An exposed strand edge lined with hydrophobic side chains, next to a helix rich in arginine and lysine, poses a mixed chemical problem: a binder meets backbone hydrogen-bonding groups, greasy surface and positive charge in one small area. This site belongs to the ribonuclease P protein component from Actinomycetes, and the binder is a nanobody. All structures and outcomes described here are computed predictions, and none comes from an experiment.

Target sequence: MRRSADFQQTVRRGARGGRDTLVVHLTTSTDPGPPVVGLVVSRAVGNAVTRNRVKRRLRALVTARLGDVPDGSLLVVRAQPAAARSSSGELGRDLDRALTTARRRLTGRDEHRAPA

Starting nanobody: EVQLVESGGGVVQPGGSLRLSCAASGFTISDSSMYWYRQAAGIERELIAAIYPDGSTNYVDSVKGRFTISRDNSENTMYLQMNSLRAEDTGLYYCARSEEDGFSDFFFLTPISWGQGTLVTVSS

In silico complex, binder last:
């Protein structure tokens, strides 16, 4: 991620995919290059030990799925408080579902906005 | 200006070792998340190892126990020690960096700066 403002805009304006343990925000970038991905693990998730555990798990899960994120995209993955009590398997399933929803919504925005 | 220069690539036999270096300029490496990626012919770049500002590290399963990421902050240089090399380790190895945001609960997972790469060939 080259600019923190791009992350803030992605959270505000991006296509959202929400699940119990995490929310993703996905938008197209003005830069055509590889996808740029960020992770948010706030104090709402827990103390520092808990946040580090959730961060490590989500880093691994997102890294394994980078091929599913289109070039020219900005993605933000935000951990929800429930992530603190969830297995890596649950987080992974939620991530897959959230990404599918966000991609579908992003595609739907483009199709609806463009003339037929 | 941010620059990342890899070195140490070469041709090595299976089971051999190599040490890659990434000399950084334009920023302090201990303030950034630093990465090694590799790219084999016909596939996309893959993350293989990371070192974070707090000194913690992460490895993909395929290199865990064989590769070690480290840094020397006084030389502003990151390293990758590669042991027990296999044919599937052949590829172009990139040093990469993500900028640490000033917000304490936000973390970059993908690089924003890349080196040019150094070629590692493992052949019998």
């Amino acid at each position: 991620m080259r600019r923190s403002a791009d992350f803030q805009q992605t959270v505000r304006r991006g296509a959202r995919g929400g699940r119990d343990t995490l929310v993703v925000h996905l938008t197209t970038s003005t830069d055509p290059g590889p996808p740029v991905v960020g992770l948010v693990v706030s104090r709402a998730v827990g103390n520092a030990v808990t946040r580090n555990r959730v961060k490590r798990r989500l880093r691994a899960l997102v890294t394994a799925r980078l091929g599913d994120v289109p070039d020219g995209s900005l993605l933000v993955v935000r951990a929800q408080p429930a992530a603190a009590r969830s297995s890596s398997g649950e987080l992974g399933r939620d991530l897959d579902r959230a990404l599918t929803t966000a991609r579908r919504r992003l595609t739907g925005r483009d199709e609806h906005r463009a003339p037929a | 200006e941010v620059q990342l220069v890899e070195s140490g690539g070469g041709v090595v036999q299976p089971g051999g070792s190599l040490r890659l270096s990434c000399a950084a300029s334009g920023f302090t490496i201990s303030d950034s998340s630093m990465y090694w990626y590799r790219q084999a012919a016909g596939i996309e770049r893959e993350l293989i190892a990371a070192i974070y500002p707090d000194g913690s590290t992460n490895y993909v399963d395929s290199v865990k126990g064989r590769f070690t990421i480290s840094r020397d902050n006084s030389e502003n240089t990151m390293y990758l020690q590669m042991n027990s090399l296999r044919a599937e380790d052949t590829g172009l190895y990139y040093c990469a960096r993500s900028e640490e945001d000033g917000f304490s609960d936000f973390f970059f997972l993908t690089p924003i700066s890349w080196g040019q790469g150094t070629l590692v060939t493992v052949s019998s």

Residues are numbered sequentially along each chain, without an antibody numbering scheme. Each trial is made on the running best, initially the starting nanobody, and compared with it.

## Trial 1: Positions 105 and 108

What happens with D105V and F108R, both in CDR3? The variant ranks worse, so the start remains the running best. Binder Asp105 originally pairs its backbone with target Val41 and rests against Ser42, while binder Phe108 lies against target Phe7. The variant cannot be placed reliably on the target. Arginine may be a poor partner for that aromatic patch, but either swap could be responsible.

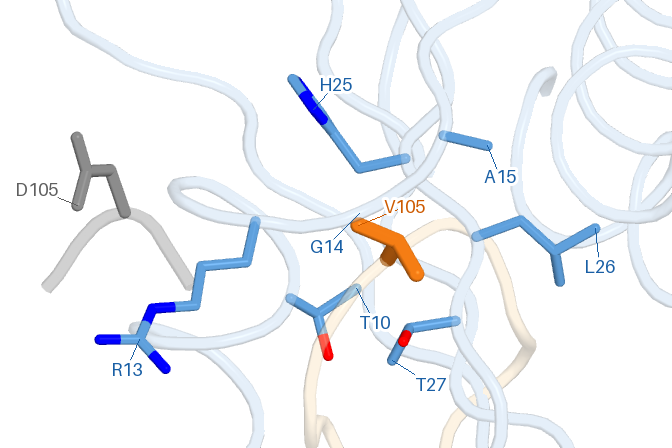
D105V, with the variant laid onto the earlier pose near target Arg13 and His25, shows the old side chain in gray, the new in orange and target residues in blue. These views use one predicted model apiece and draw its polar contacts as dashes; only those that persist from model to model count as bonds in the text.

## Trial 2: Positions 101 and 109

How do two new CDR3 aromatics, D101Y and L109F, fare? They rank worse and are dropped. Binder Asp101 has no stable contact, whereas Leu109 hydrogen-bonds to the backbone of target Val37 and nestles among Val37, Leu39, Arg59 and Val62. No dependable pose emerges, but a rigid ring may fit this space less well than leucine.

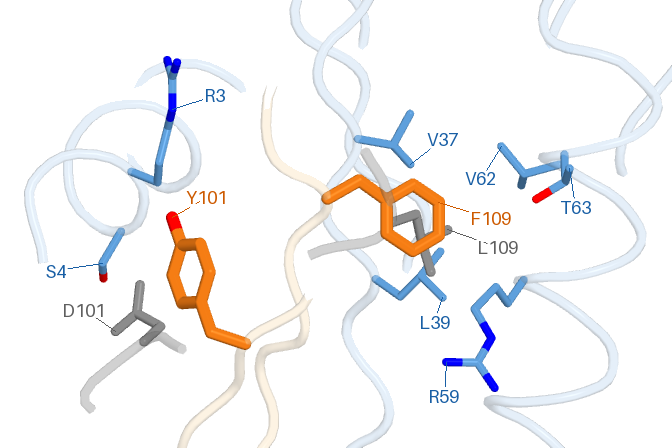
L109F and D101Y are shown with target residues including Val37, Leu39, Arg59 and Val62.

## Trial 3: Positions 103 and 112

What comes of removing two hydrophobic CDR3 side chains with F103G and I112D? This design ranks better and becomes the running best. Binder Ile112 only grazes target Arg2, but Asp112 forms a salt bridge with target Arg3, which also gains a hydrogen bond from the backbone of binder Thr110. Position 103 makes no lasting contact in either form. The new charge pair is a plausible cause, though the glycine may contribute.

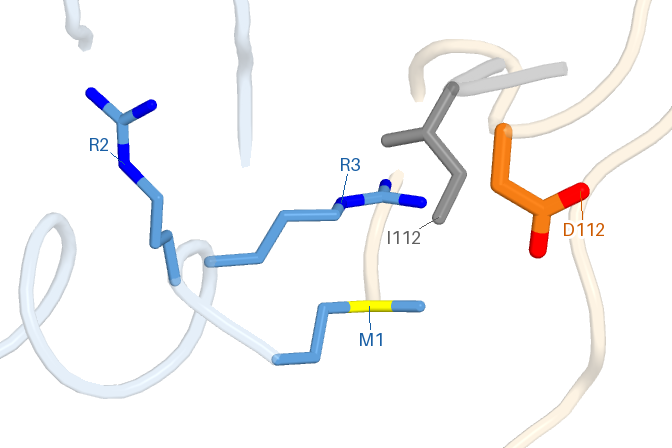
I112D is shown beside target Met1, Arg2 and Arg3.

## Trial 4: Positions 108 and 111

Where do F108I and P111L leave the design? It ranks far worse, and neither swap stays. In the running best, binder Phe108 leans on target Arg3, which binder Pro111 just brushes. The variant's placement is uncertain, so lost ring packing and a loosened CDR3 backbone are only possible explanations.

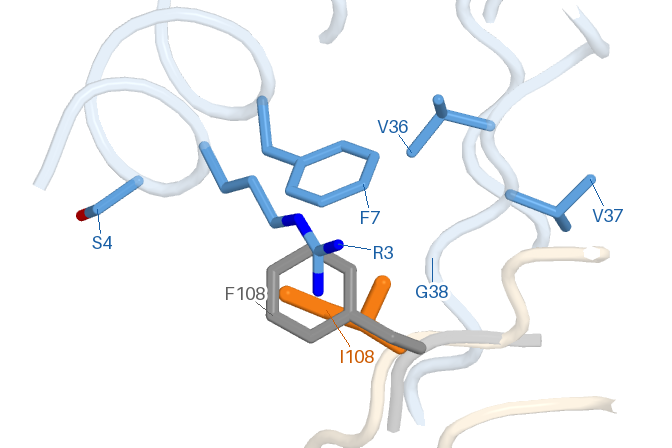
F108I appears with target Arg3, Ser4, Phe7 and Val36 to Gly38.

## Trial 5: Positions 54 and 107

What is the effect of D54F in CDR2 with F107Y in CDR3? The pair ranks worse and is set aside. Binder Asp54 lies at the fringe of target Arg56 and Arg59, while binder Phe107 pairs backbones with target Leu39 and presses against Lys55. Removing an acid near arginines could be costly, as could adding a hydroxyl at a packed position, but there is no trustworthy pose to decide between them.

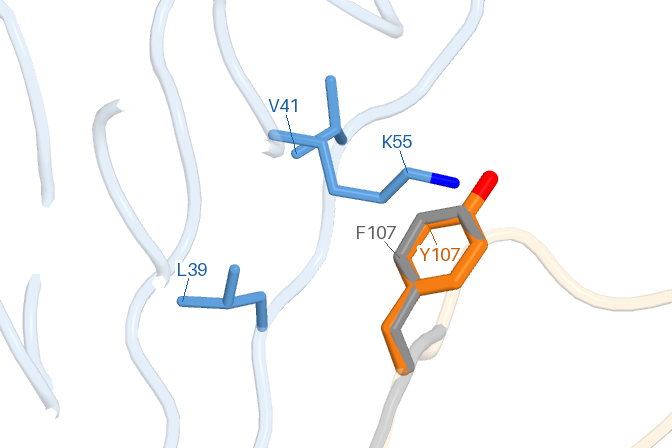
F107Y is drawn with target Leu39, Val41 and Lys55.

## Trial 6: Position 104

Does the single CDR3 swap S104H change the ranking? It ranks better and is carried forward. Neither serine nor histidine holds a steady contact with the target, so local contacts do not explain the gain. Elsewhere, binder Ser56 gains a hydrogen bond to target Arg59, which may reflect an indirect shift in how the loops sit.

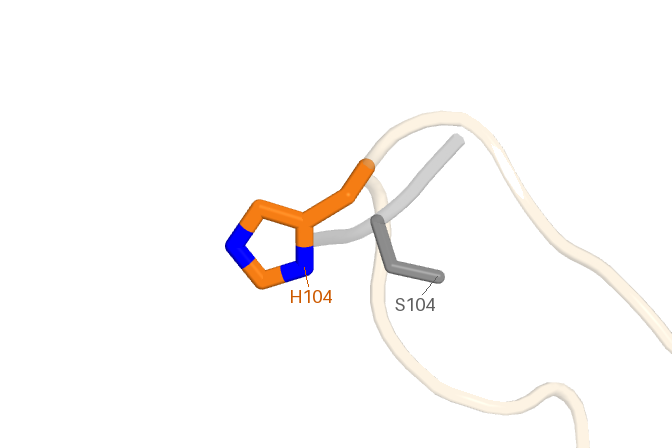
S104H is shown with no target residue close enough to draw.

## Trial 7: Positions 54 and 108

How does D54G combine with F108I? The result ranks far worse and is discarded. By now, binder Asp54 forms a salt bridge with target Arg59, and binder Phe108 touches both target Arg3 and Phe7. The variant has no reliable placement. Isoleucine at 108 again accompanies a large drop, which casts suspicion on it, although glycine also removes a paired charge.

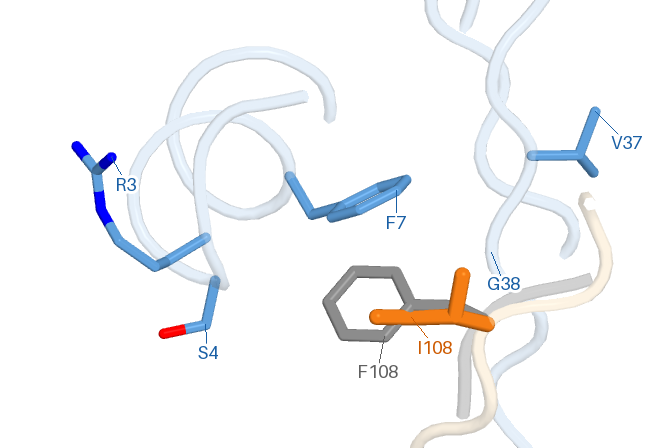
F108I is shown near target Arg3, Ser4, Phe7, Val37 and Gly38.

## Trial 8: Positions 52 and 101

What do Y52Q in CDR2 and D101M in CDR3 bring? Together they rank far worse, leaving the running best unchanged. Binder Tyr52 lies against target Arg59, while binder Asp101 still lacks a regular partner. Aromatic rings suit arginine's flat, charged end, so losing the tyrosine may matter, but the new pose is too uncertain to confirm this.

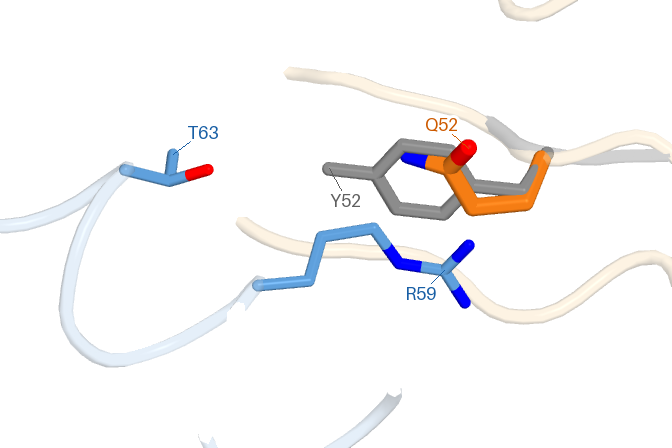
Y52Q is shown with target Arg59 and Thr63, with the variant laid onto the earlier pose.

## Trial 9: Positions 107 and 110

How does CDR3 respond to F107T and T110D? The design ranks far worse and is not kept. Binder Thr110 hydrogen-bonds to the backbone of target Val37 and sits against Val37 and Leu66, while binder Phe107 covers target Lys55. No convincing pose is found. Putting a charge on hydrophobic surface and removing a broad ring could each hurt.

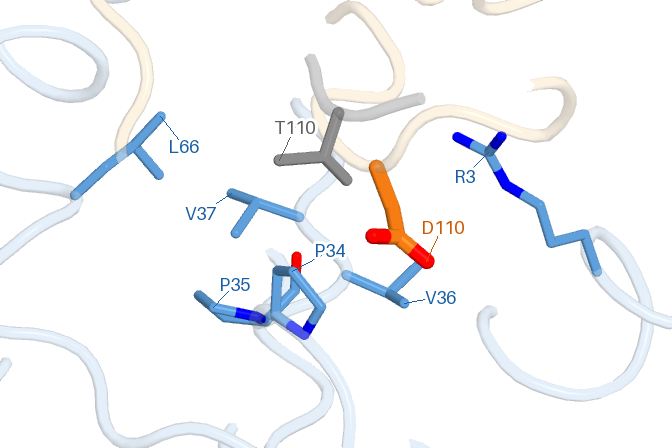
T110D, with the variant laid onto the earlier pose, appears near target Arg3, Val36, Val37 and Leu66.

## Trial 10: Positions 101 and 106

What follows from D101R and F106Y in CDR3? The variant ranks better, and both swaps join the running best. Binder Arg101, like the aspartate before it, has no persistent contact. Binder Phe106 touches target Phe7, Gly38, Leu39 and Val40, whereas Tyr106 retains only Val40. These contacts do not account for the improvement, and neither swap can be credited alone.

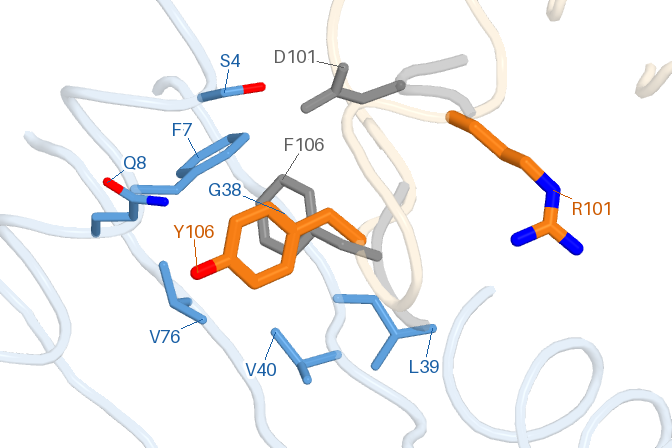
F106Y and D101R are drawn with target residues including Phe7, Gly38, Leu39 and Val40.

## Trial 11: Positions 100 and 107

How do E100W and F107V compare with the running best? They rank far worse and are dropped. Binder Glu100, in CDR3, forms salt bridges with target Lys55 and Arg59, but tryptophan finds no stable partner. Binder Val107 keeps both the backbone bond to target Leu39 and the contact with Lys55. Lost charge pairing is the most visible explanation, though the loop also loses contacts with target Ser4 and Val41 while gaining a hydrogen bond to Lys55.

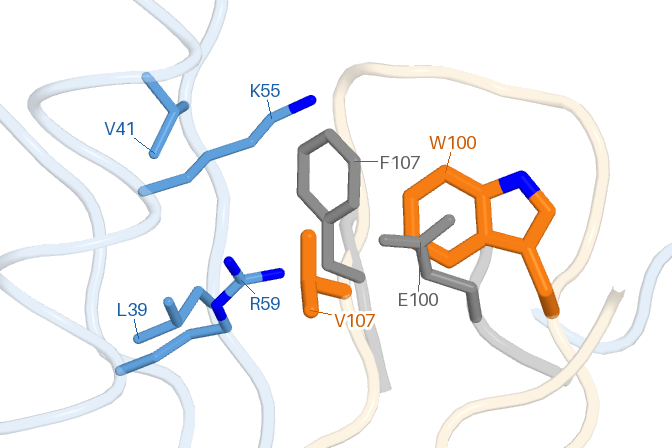
F107V and E100W appear with target Leu39, Val41, Lys55 and Arg59.

## Trial 12: Positions 106 and 107

What about the neighboring swaps Y106L and F107K? This combination ranks far worse, so the running best stands. Binder Leu106 keeps the tyrosine's contact with target Val40 and adds Phe7 and Gly38. Binder Lys107 preserves the backbone bond to target Leu39 but brings positive charge close to Lys55. Salt bridges from binder Asp54 to target Arg56 and Arg59 disappear, as does that from binder Glu100 to target Lys55, suggesting that repulsion unsettles this region.

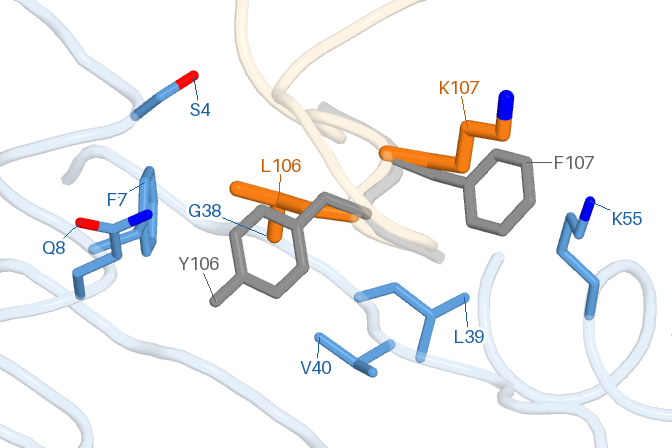
F107K and Y106L are shown with target Phe7, Gly38, Leu39, Val40 and Lys55.

## Trial 13: Positions 52 and 98

Where does Y52F in CDR2 rank when paired with S98R in CDR3? Far worse, and both are left behind. Binder Phe52 still meets target Arg59, and binder position 98 trades a glancing contact with target Arg3 for one with Met1. Elsewhere, CDR3 loses hydrogen bonds to target Arg3 and Ser4 and packing against Val41. An arginine near the target's basic N-terminus may disturb the loop, but the missing hydroxyl could also count.

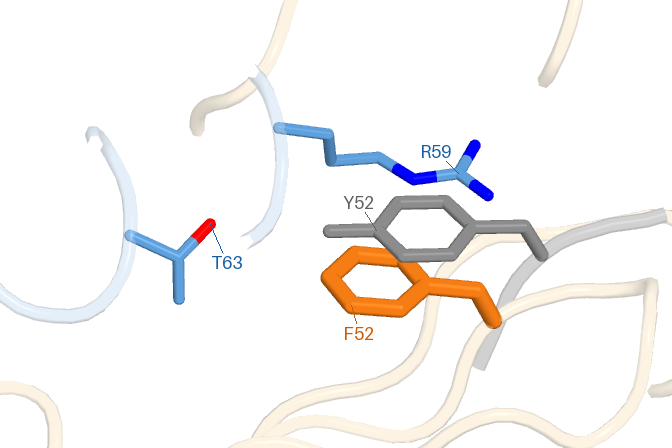
Y52F is drawn beside target Arg59 and Thr63.

## Trial 14: Position 108

What does F108Q do by itself? It ranks far worse, so phenylalanine stays. Binder Gln108 still reaches target Arg3 but loses the ring's contact with Phe7. The salt bridge from binder Glu100 to target Arg59 also goes, along with the hydrogen bond from binder Thr110 to target Arg3. This isolated swap suggests that the phenyl ring helps seat the surrounding loop.

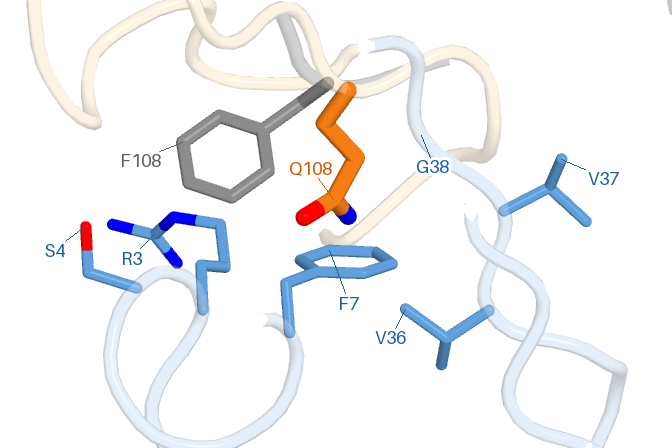
F108Q is shown with target Arg3, Ser4, Phe7 and Val36 to Gly38.

## Trial 15: Position 111

How does P111T fare alone? The swap ranks far worse and is rejected. Binder Pro111 makes only slight contact with target Arg3, and the threonine variant cannot be positioned with confidence. So small a contact hardly explains the drop. Proline restricts the backbone, and it may hold CDR3 in a suitable shape.

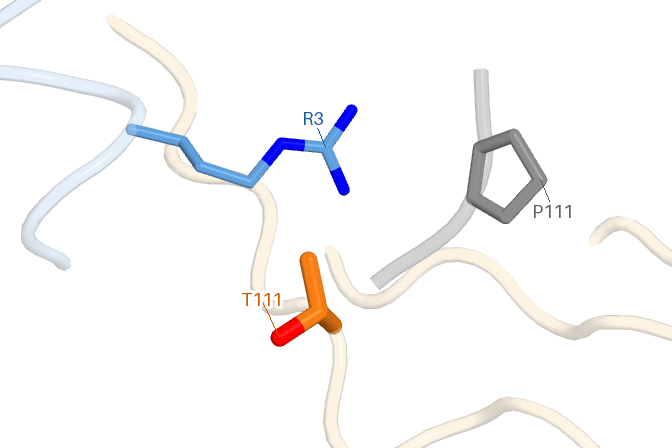
P111T appears near target Arg3, with the variant laid onto the earlier pose.

## Trial 16: Positions 56 and 106

What happens when S56E in CDR2 accompanies Y106L? The design ranks better and takes over as the running best. Where binder Ser56 offers target Arg59 a hydrogen bond, Glu56 makes a salt bridge and also lies against target Arg56. Binder Leu106 touches target Phe7 and Gly38 in place of Val40, and framework Glu44 gains contact with target Gly33 while shedding a like-charge encounter with Asp71.

An extra acid plausibly suits the basic helix, although the swaps are not separated. Leucine's presence here also points to F107K as the likelier problem in trial 12.

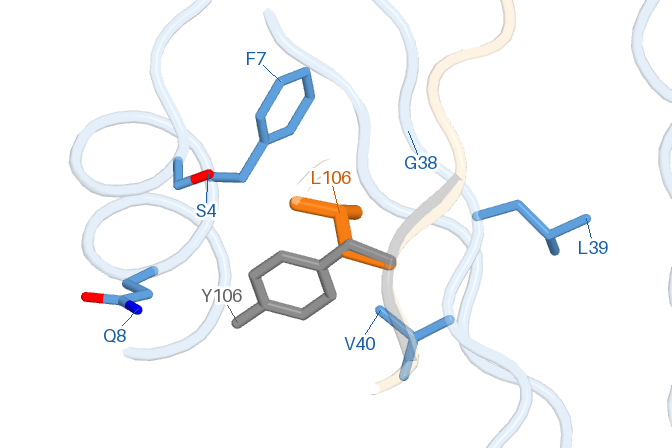
Y106L is drawn with target residues including Phe7, Gly38, Leu39 and Val40.

## Trial 17: Positions 109 and 110

What results from the adjacent rings of L109F and T110Y? The variant ranks worse and is not retained. Binder Phe109 touches only target Val37, without leucine's backbone bond or wider packing. Binder Tyr110 gains hydrogen bonds to target Arg3 and Asp6 but gives up Val37 and Leu66. Contacts with target Gly38, Lys55 and Thr63 are also lost, suggesting that the added bulk displaces the loop.

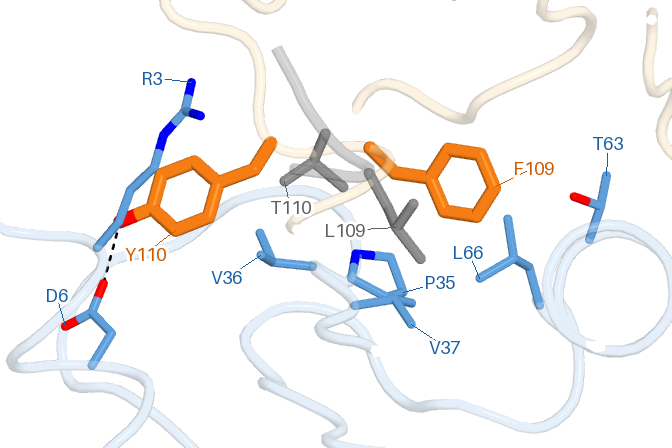
L109F and T110Y are shown near target Arg3, Asp6, Val36 and Val37, with the old binder laid onto the new pose.

## Trial 18: Positions 108 and 109

How do F108Y and L109V affect the design? It ranks far worse, and the running best holds. Binder Tyr108 leaves target Phe7 and pairs backbones with Leu39. Binder Val109 moves from leucine's site to target Phe7, and binder Thr110 takes over backbone pairing with target Val37. The strand appears to slip by one residue, though which swap drives this is unresolved.

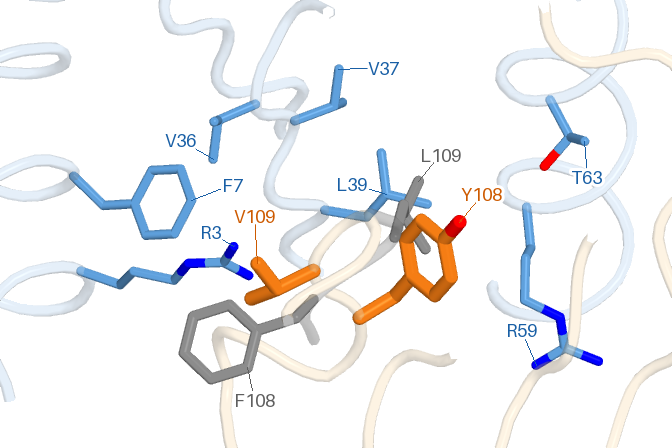
L109V and F108Y appear with target residues including Phe7, Val37, Leu39 and Arg59.

## The overall design

The best design comes from trial 16 and ranks far better than the start, with a confidently predicted interface. It carries S56E, D101R, F103G, S104H, F106L (by way of tyrosine) and I112D.

Final nanobody: EVQLVESGGGVVQPGGSLRLSCAASGFTISDSSMYWYRQAAGIERELIAAIYPDGETNYVDSVKGRFTISRDNSENTMYLQMNSLRAEDTGLYYCARSEERGGHDLFFLTPDSWGQGTLVTVSS

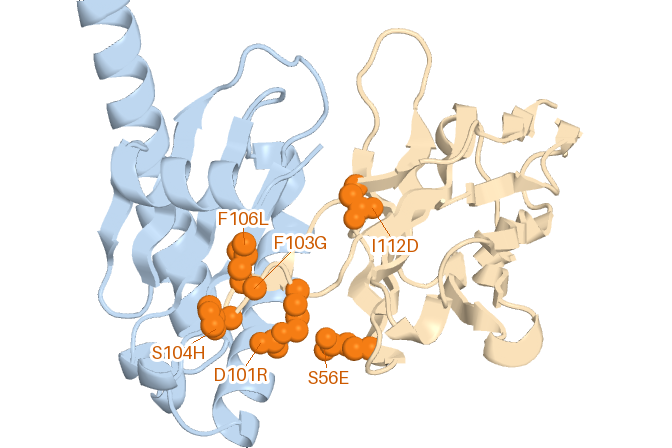
The whole final complex shows the target in pale blue, the binder in pale orange and the side chains that differ from the start as orange spheres.

## What this target wants

The predictions favor a CDR3 that runs along the target's strand edge, with binder positions 105, 107 and 109 pairing backbones with target Val41, Leu39 and Val37. The preferred binder side chains are Phe107 against target Lys55, Phe108 against target Phe7, Leu109 between strand and helix, and compact Thr110 near target Leu66. Single swaps support Phe108 and Pro111 most directly, while position 106 appears to accept several largely hydrophobic residues.

Around this core, the predictions favor acids facing the target's bases. Binder Asp54, Glu56 and Glu100 surround target Arg59, with Glu100 also reaching target Lys55 and binder Tyr52 adding a ring against the arginine. Binder Asp112 may help near the target's N-terminus, although its salt bridge is not seen in the final interface. Framework Tyr37, Glu44 and Trp114 extend the contact to target Pro34.

The predictions disfavor replacing binder Phe108 with glutamine or Pro111 with threonine. With less certainty, because the swaps come in pairs, they also argue against removing paired acids, altering Tyr52, putting charge at 107 or 110, and changing the size of Leu109.